User: The target is phosphoheptose isomerase from Eubacteriales.

Target sequence: MKQSSVEFIEQFKKENPALLEQAGCAGEAVELLAQCYHSGGKVLVCGNGGSASDSEHIVGELMKGFIKKRPLDHCELERLEQNTKDEAELKWMGENLQRGLPAISLVSQSALLTAFANDAEPKLVFAQQVMGYGQERDIFIGLSTSGNSENVVYGAKAAKSQGMDVISFTGARDSRLSEISSVVLRSNETETYKVQEEHIKLYHLICAVLENEMFER

Starting minibinder sequence: GRHDTPAGARLKAANAELQWLLIMTDDDDPAGMAEVHRVAREANDALQEVLANDPNEAARARARELGRSLTPDMDSDEVMSWLSEVVKLMNS

The predicted pose of the binder on its target:
């Protein structure tokens, strides 16, 4: 891990003394995610309620610049040029697109949600997407304030069956989700909104540190 | 068949809405859970209409059992399980 990433985590610990252990777990999550992305993998992420919104938020922070600019690299620009003959358009696209870390939130696939609500098994709609998208190099992220949300647990089990590592954001207690996770980001709060507030701090930390690991600028 | 009636169409729409609400609603959001339960009741009303005169007596009995099991104090996992049983019945 870069020294600047270590310093970022240390500063987070100073600012968030209630989350010292979790900051260490965040570092472990970053190492798994960096390995995933270096191997050409992607993130599949889900949750319910406020944690469904969190899953979409995480995708937004991975897929474009969060706290850094992520200009396209040489290879990406060359591939764009191969199919963009208008020089002004190529310049405009190349200057305004950013490098992404591939990630998909599983909560908003409306056609699949409808199909599973009528023609299949509603509880398995996240797991089914993991079976369709998931590859061994990919990572599943599950957010569940209790750690026992069944649709998230089934998604994580499908991920394990595909050989994926599981990162979870849970509450304080051992849970069905924590039991099968490679890394668990626990909140010690008991009220749902407070658990979600701690989850936000932790995934902001993870996304910022991961960005620092994956991009030079 | 079961799915091609006006009540079957209402059930499909209610099921799709219920699935979306179950994913988007926290259990400790009383207004959100009230909406979950309202749509679950709409799904149940449609289910009872679809199966009231179904030729399969076991299907009719199961529909009545599912209607009795749907209570306003269920959490989102319990409502999701109920929805799963509705879908299973409709496709049996």

Reply: All structures and effects discussed here come from computation, not from experiment.

User: Would the binder be predicted to bind better or worse after D77->E?

Reply: Better. In binder helix 4, D77 lies against the target's E150, close to a like charge. Glutamate keeps that charge, but its extra length plausibly explains a new hydrogen bond to the E150 backbone. The gain comes even though binder D26 and D28 lose hydrogen bonds to target Q196 and T192. This candidate becomes the working design.

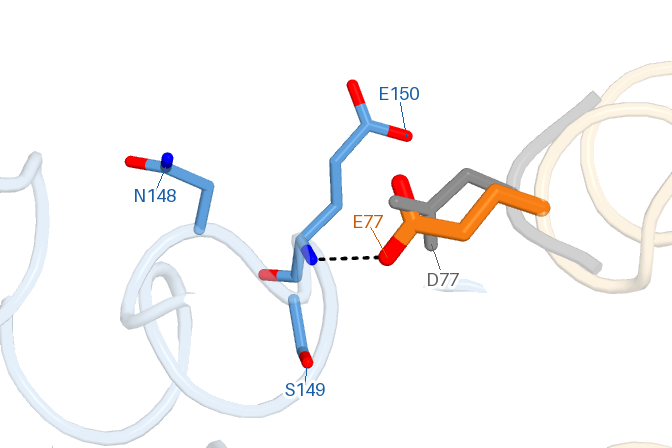
D77->E beside target N148, S149 and E150, with the old side chain in gray, the new one in orange and target residues in blue. Here and below, any dashes link polar atoms that lie close in one sampled model; the discussion ignores those that don't recur across predictions.

User: If we introduce K12->E + V87->I, should we expect the binder to improve?

Reply: No, expect a steep decline. In binder helix 1, E12 keeps the lysine's contact and backbone hydrogen bond with target N118. In helix 4, I87 still meets target N118 and P122 and adds A117, while binder N15 loses its hydrogen bond to the A117 backbone. Crowding by isoleucine or the charge reversal could be responsible, but the pair cannot be separated. Neither edit is kept.

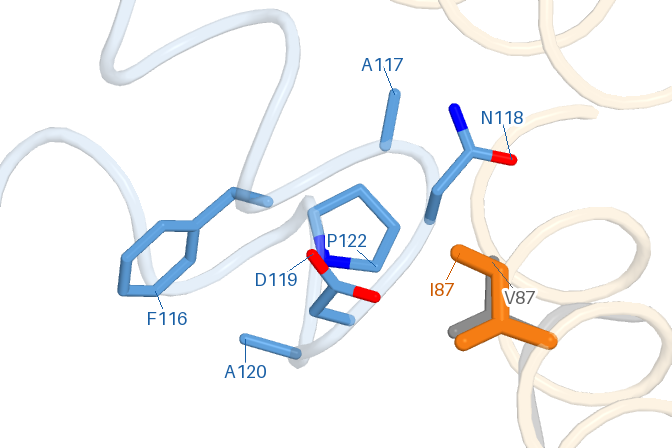
V87->I with target A117, N118 and P122.

User: Hypothetically, would L83->V make this binder worse at binding the target or better?

Reply: Much worse, by prediction. L83 in binder helix 4 rests against the ring of target P122, which the shorter valine only grazes. Binder M80 also loses P122, M24 loses target V107, and N15 loses its bond to the target's A117 backbone. Leucine's reach seems to help seat both helices, and it stays.

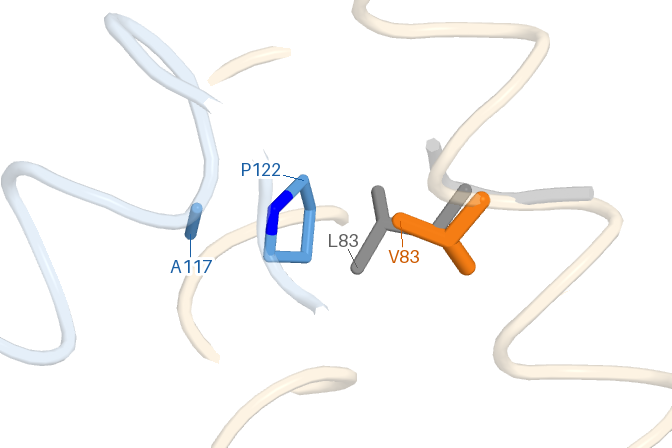
L83->V with target A117 and P122.

User: Is Q19->M predicted to improve recognition of the target?

Reply: Yes, predicted recognition improves. Q19 in binder helix 1 sits among target L113, A117 and P122 and hydrogen-bonds to the P122 backbone. Methionine gives up that bond, keeps those neighbors and also reaches target V125. A flexible nonpolar chain probably suits this greasy patch better than an amide. M19 joins E77 in the working design.

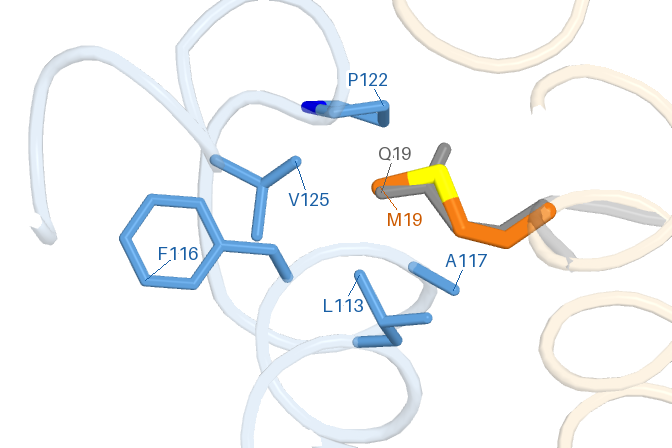
Q19->M among target L113, A117, P122 and V125.

User: Should the E77->K + V87->N variant weaken or strengthen association with the target?

Reply: It is predicted to weaken it greatly. Binder K77 removes the like-charge pairing and still touches target E150, but loses the backbone hydrogen bond and forms no salt bridge. Binder N87 trades its contact with target P122 for a hydrogen bond to the A120 backbone. Binder S84 now touches P122, while N15 loses its bond to target A117. Either edit could be costly, and both are dropped.

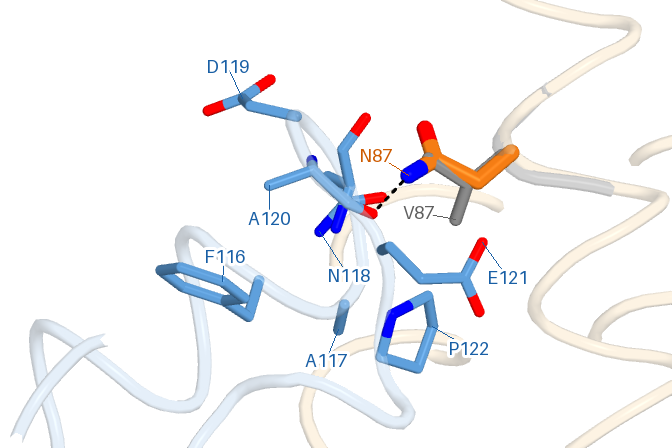
V87->N with target N118, A120 and P122.

User: Would predicted binding be better or worse after L22->I + D28->H?

Reply: Neither, it should be similar. In binder helix 1, L22 only brushes target N48, and isoleucine has no consistent partner. In the following loop, H28 lies more fully against target T192 than the aspartate does, but binder D26 loses its contacts with target G49 and G50. Gain and loss may cancel, and the working design is unchanged.

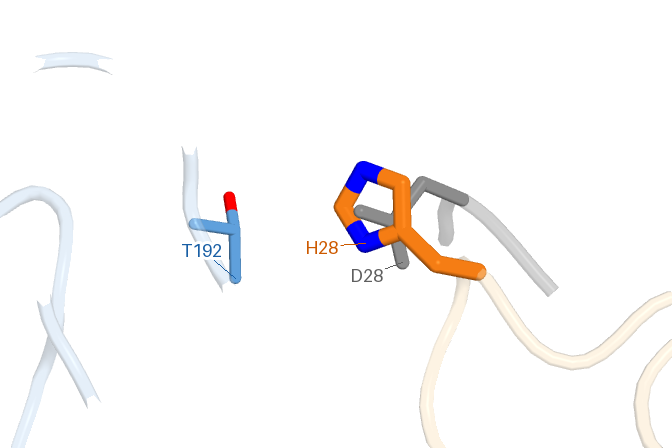
D28->H beside target T192.

User: If we introduce I23->H + E77->K, should we expect an improvement?

Reply: No, expect a large decline. I23 in binder helix 1 nestles against target V107, L113 and F126, with its backbone hydrogen-bonded to that of G49. Histidine loses V107, keeps the rest and adds a hydrogen bond to target N151, while binder W20 gains contact with L113. Binder K77 again lacks the bond to target E150. A polar ring may suit this hydrophobic cluster poorly, though the lysine could also explain the drop. Neither is carried forward.

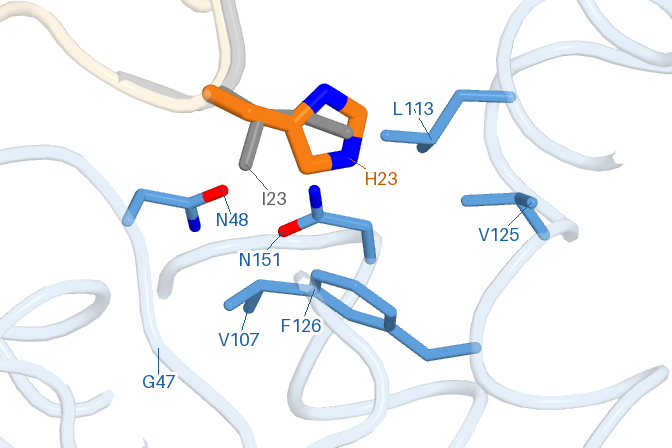
I23->H with target V107, L113, F126 and N151.

User: Hypothetically, would K12->M make the binder worse or better?

Reply: Neither, according to the prediction. Binder M12 lies against target N118 and keeps the backbone hydrogen bond, just as lysine does. The positive charge appears dispensable here, but removing it brings no benefit, so K12 stays.

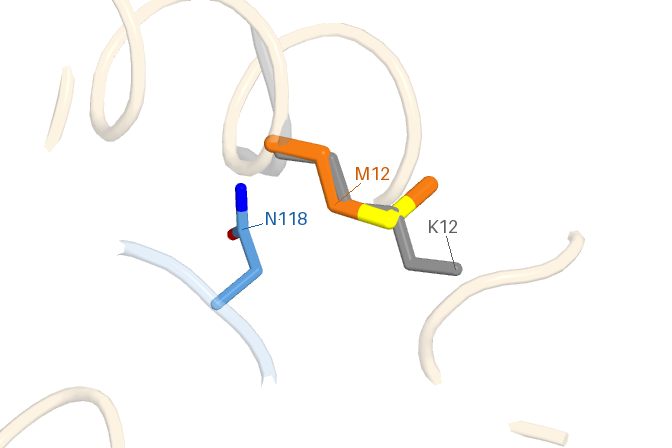
K12->M beside target N118.

User: Does S81->H improve modelled recognition of the target?

Reply: No, modelled recognition is essentially unaffected. S81 in binder helix 4 hydrogen-bonds to target K123. Histidine keeps such a bond and also leans on the lysine, but the added contact makes no evident difference. The working design keeps serine.

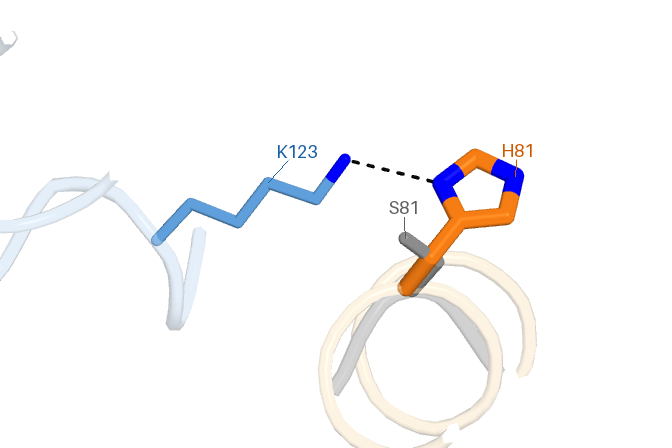
S81->H beside target K123.

User: Is the S81->D variant expected to weaken or strengthen the association?

Reply: It is expected to do neither. Binder D81 turns the hydrogen bond with target K123 into a salt bridge, but also places a negative charge near target E150. Attraction and repulsion plausibly offset each other, and the edit is not adopted.

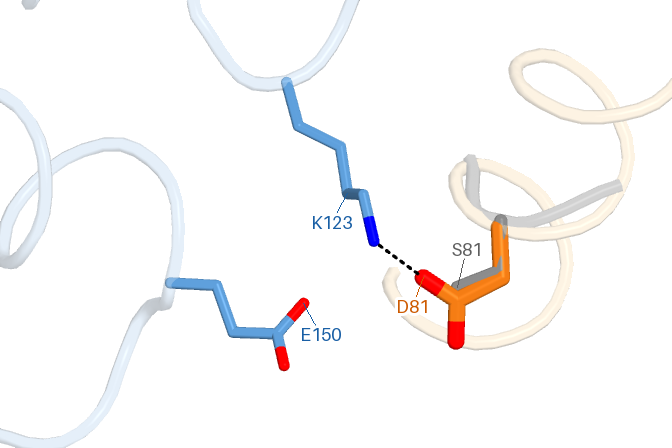
S81->D with target K123 and E150.

User: Would the binder be predicted to bind better or worse after L11->N?

Reply: Worse, apparently. At this position in binder helix 1, leucine and asparagine both just skim target N118, so direct contact does not explain it. Binder N15, one turn along, loses its hydrogen bond to the target's A117 backbone. Asparagine favors helices less than leucine does and may unsettle this stretch. L11 stays.

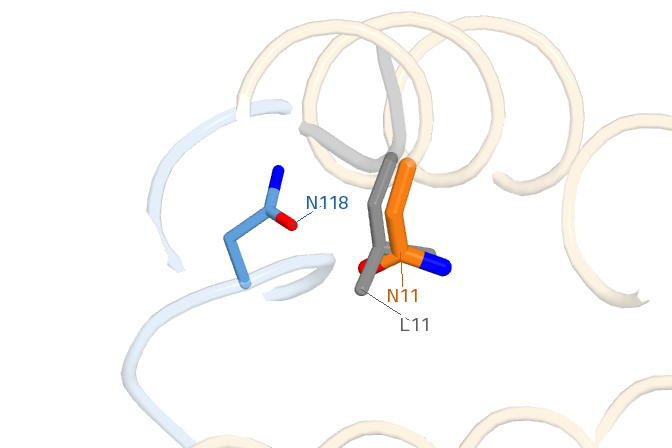
L11->N near target N118.

User: If we introduce D26->Q, should we expect the binder to improve?

Reply: No, expect no meaningful change. Loop residue D26 of the binder touches target G49 and hydrogen-bonds to the G50 backbone. Glutamine keeps that bond and exchanges G49 for contact with target T192 and a hydrogen bond to Q196. This polar site seems to accept either arrangement, and D26 remains.

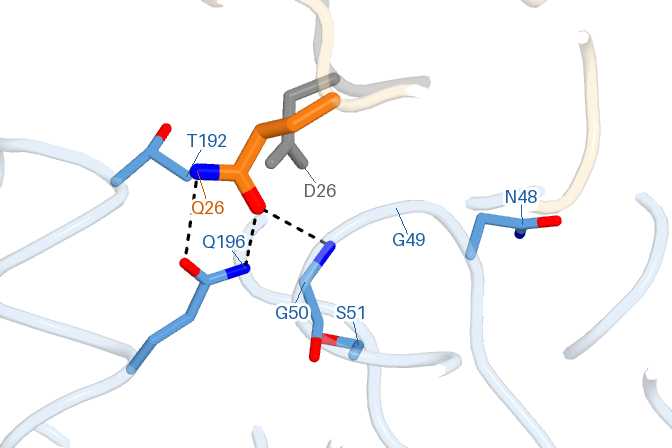
D26->Q with target G49, G50, T192 and Q196.

User: Hypothetically, would E77->V make binding worse or better?

Reply: Worse, in the prediction. Binder V77 removes the like charge beside target E150, but hardly reaches that residue and has no side-chain group to bond with its backbone. Together with the aspartate result, this suggests that making the hydrogen bond matters more than avoiding the repulsion. E77 is retained.

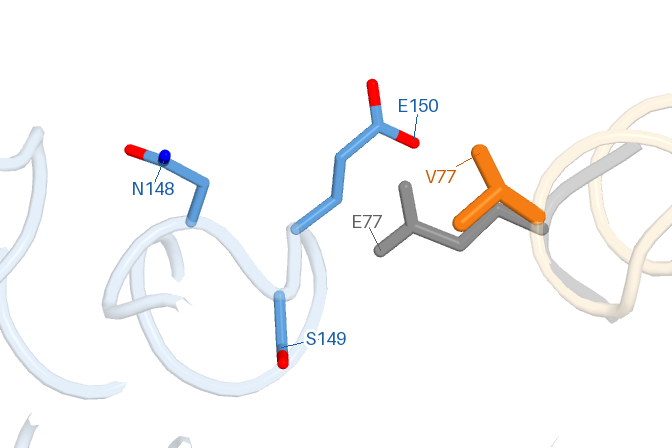
E77->V with target N148, S149 and E150.

User: Is I23->E predicted to confer improved recognition?

Reply: No, predicted recognition worsens sharply. Binder E23 keeps the backbone bond to target G49 and still meets L113 and F126, but loses V107, as histidine does. New contacts from binder D26 and D28 to target T192 do not compensate. Placing a charge among nonpolar side chains is probably costly, and this edit on its own shows that the position matters. I23 stays.

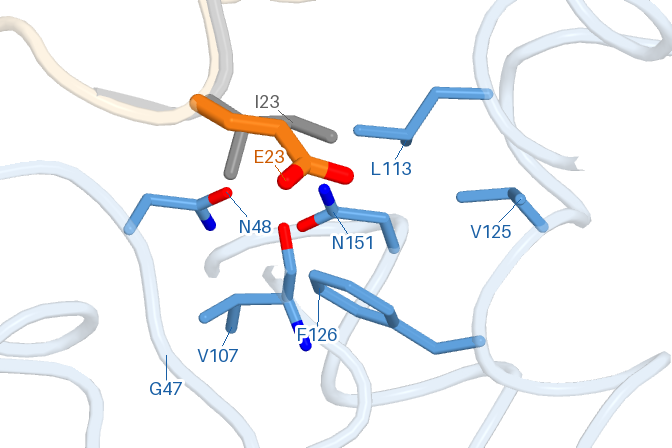
I23->E with target V107, L113 and F126.

User: Should the H3->K + W20->R variant weaken or strengthen the association?

Reply: It is predicted to strengthen it. H3, in the binder's N-terminal loop, has no lasting target contact, whereas lysine forms a salt bridge with target D119. In binder helix 1, tryptophan and arginine at position 20 both only graze target L113. The salt bridge is an appealing explanation, but neither edit is tested alone, so the gain belongs to the pair. Both enter the working design.

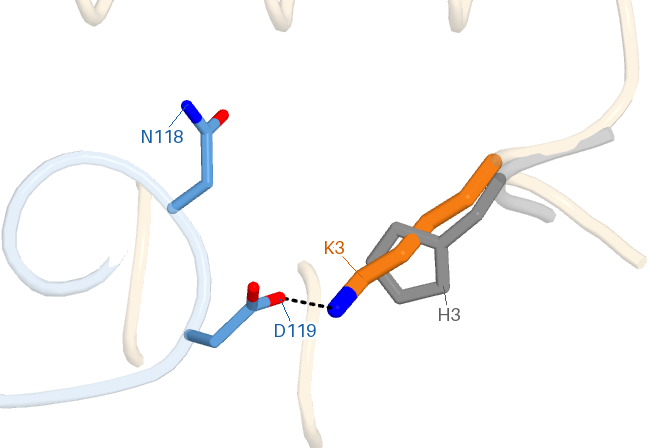
H3->K with target N118 and D119.

User: With those in place, would predicted binding be better or worse after K12->M?

Reply: Neither, it should again be similar. Binder M12 preserves the contact and backbone bond with target N118. Binder K3 gains a hydrogen bond to the N118 backbone and M80 gains contact with target K123, without a clear benefit. Lysine remains at position 12.

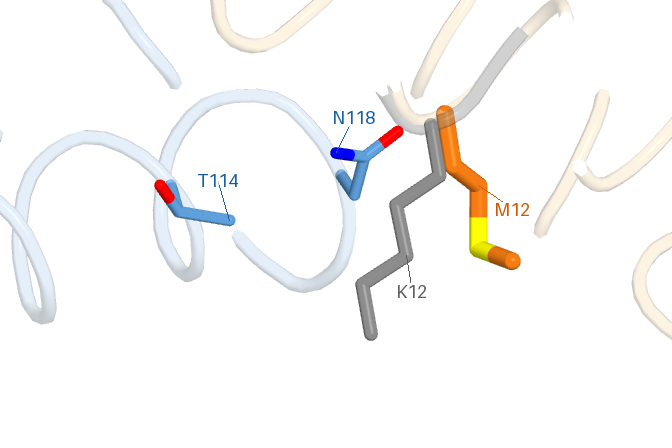
K12->M with target T114 and N118.

User: If we introduce A9->Q, should we expect an improvement?

Reply: No, expect about the same result. Neither alanine nor glutamine at this position in binder helix 1 makes a stable target contact, and both suit a helix, which probably explains the indifference. A9 is kept.

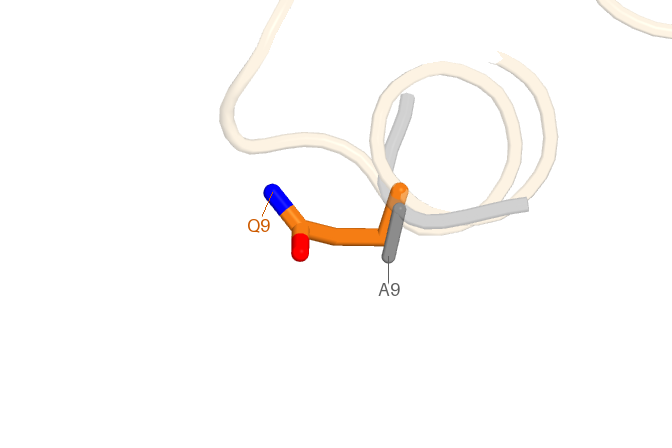
A9->Q, with no target residue close enough to be drawn.

User: Which design comes out best overall?

Reply: The working design carrying H3->K + Q19->M + W20->R + D77->E. It is predicted to bind far better than the starting binder, and its interface is modelled with confidence.

Final sequence: GRKDTPAGARLKAANAELMRLLIMTDDDDPAGMAEVHRVAREANDALQEVLANDPNEAARARARELGRSLTPDMDSEEVMSWLSEVVKLMNS

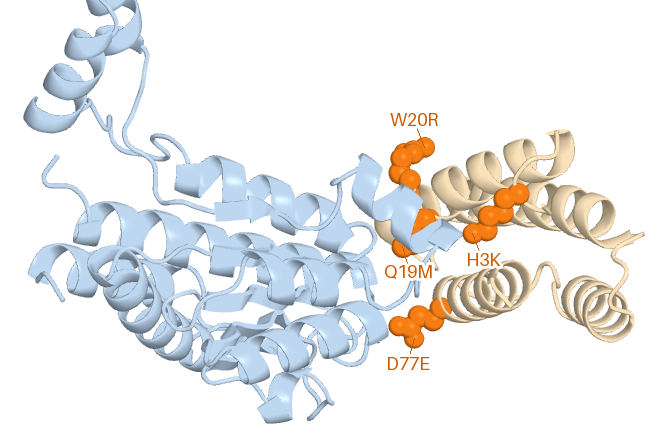
The final complex, with the target in pale blue, the binder in pale orange and side chains that differ from the start as orange spheres.

User: What does this target want from a binder?

Reply: The predictions favor a nonpolar center with enough reach. Binder M19 covers target L113, A117, P122 and V125, I23 meets V107, L113 and F126, and L83 rests on P122. A charge at binder position 23 or shortening to valine at 83 is strongly disfavored. Binder V87, against target N118 and P122, is safest left alone, although its replacements fare badly only as parts of pairs.

Around that center, the predictions favor hydrogen bonds to the target's backbone. Binder position 77 does best with glutamate, which reaches the backbone of target E150 despite the like charge. Binder N15's bond to target A117 looks worth protecting, along with nearby L11: every candidate that loses the bond declines, though that does not prove cause. Binder K3, paired with target D119, is favored in combination with R20.

Binder positions 9, 12, 26 and 81 tolerate the single edits tried, and extra hydrogen bonds or salt bridges there bring no clear predicted gain. Above all, the predictions argue against trading the hydrophobic fit for more polar contacts.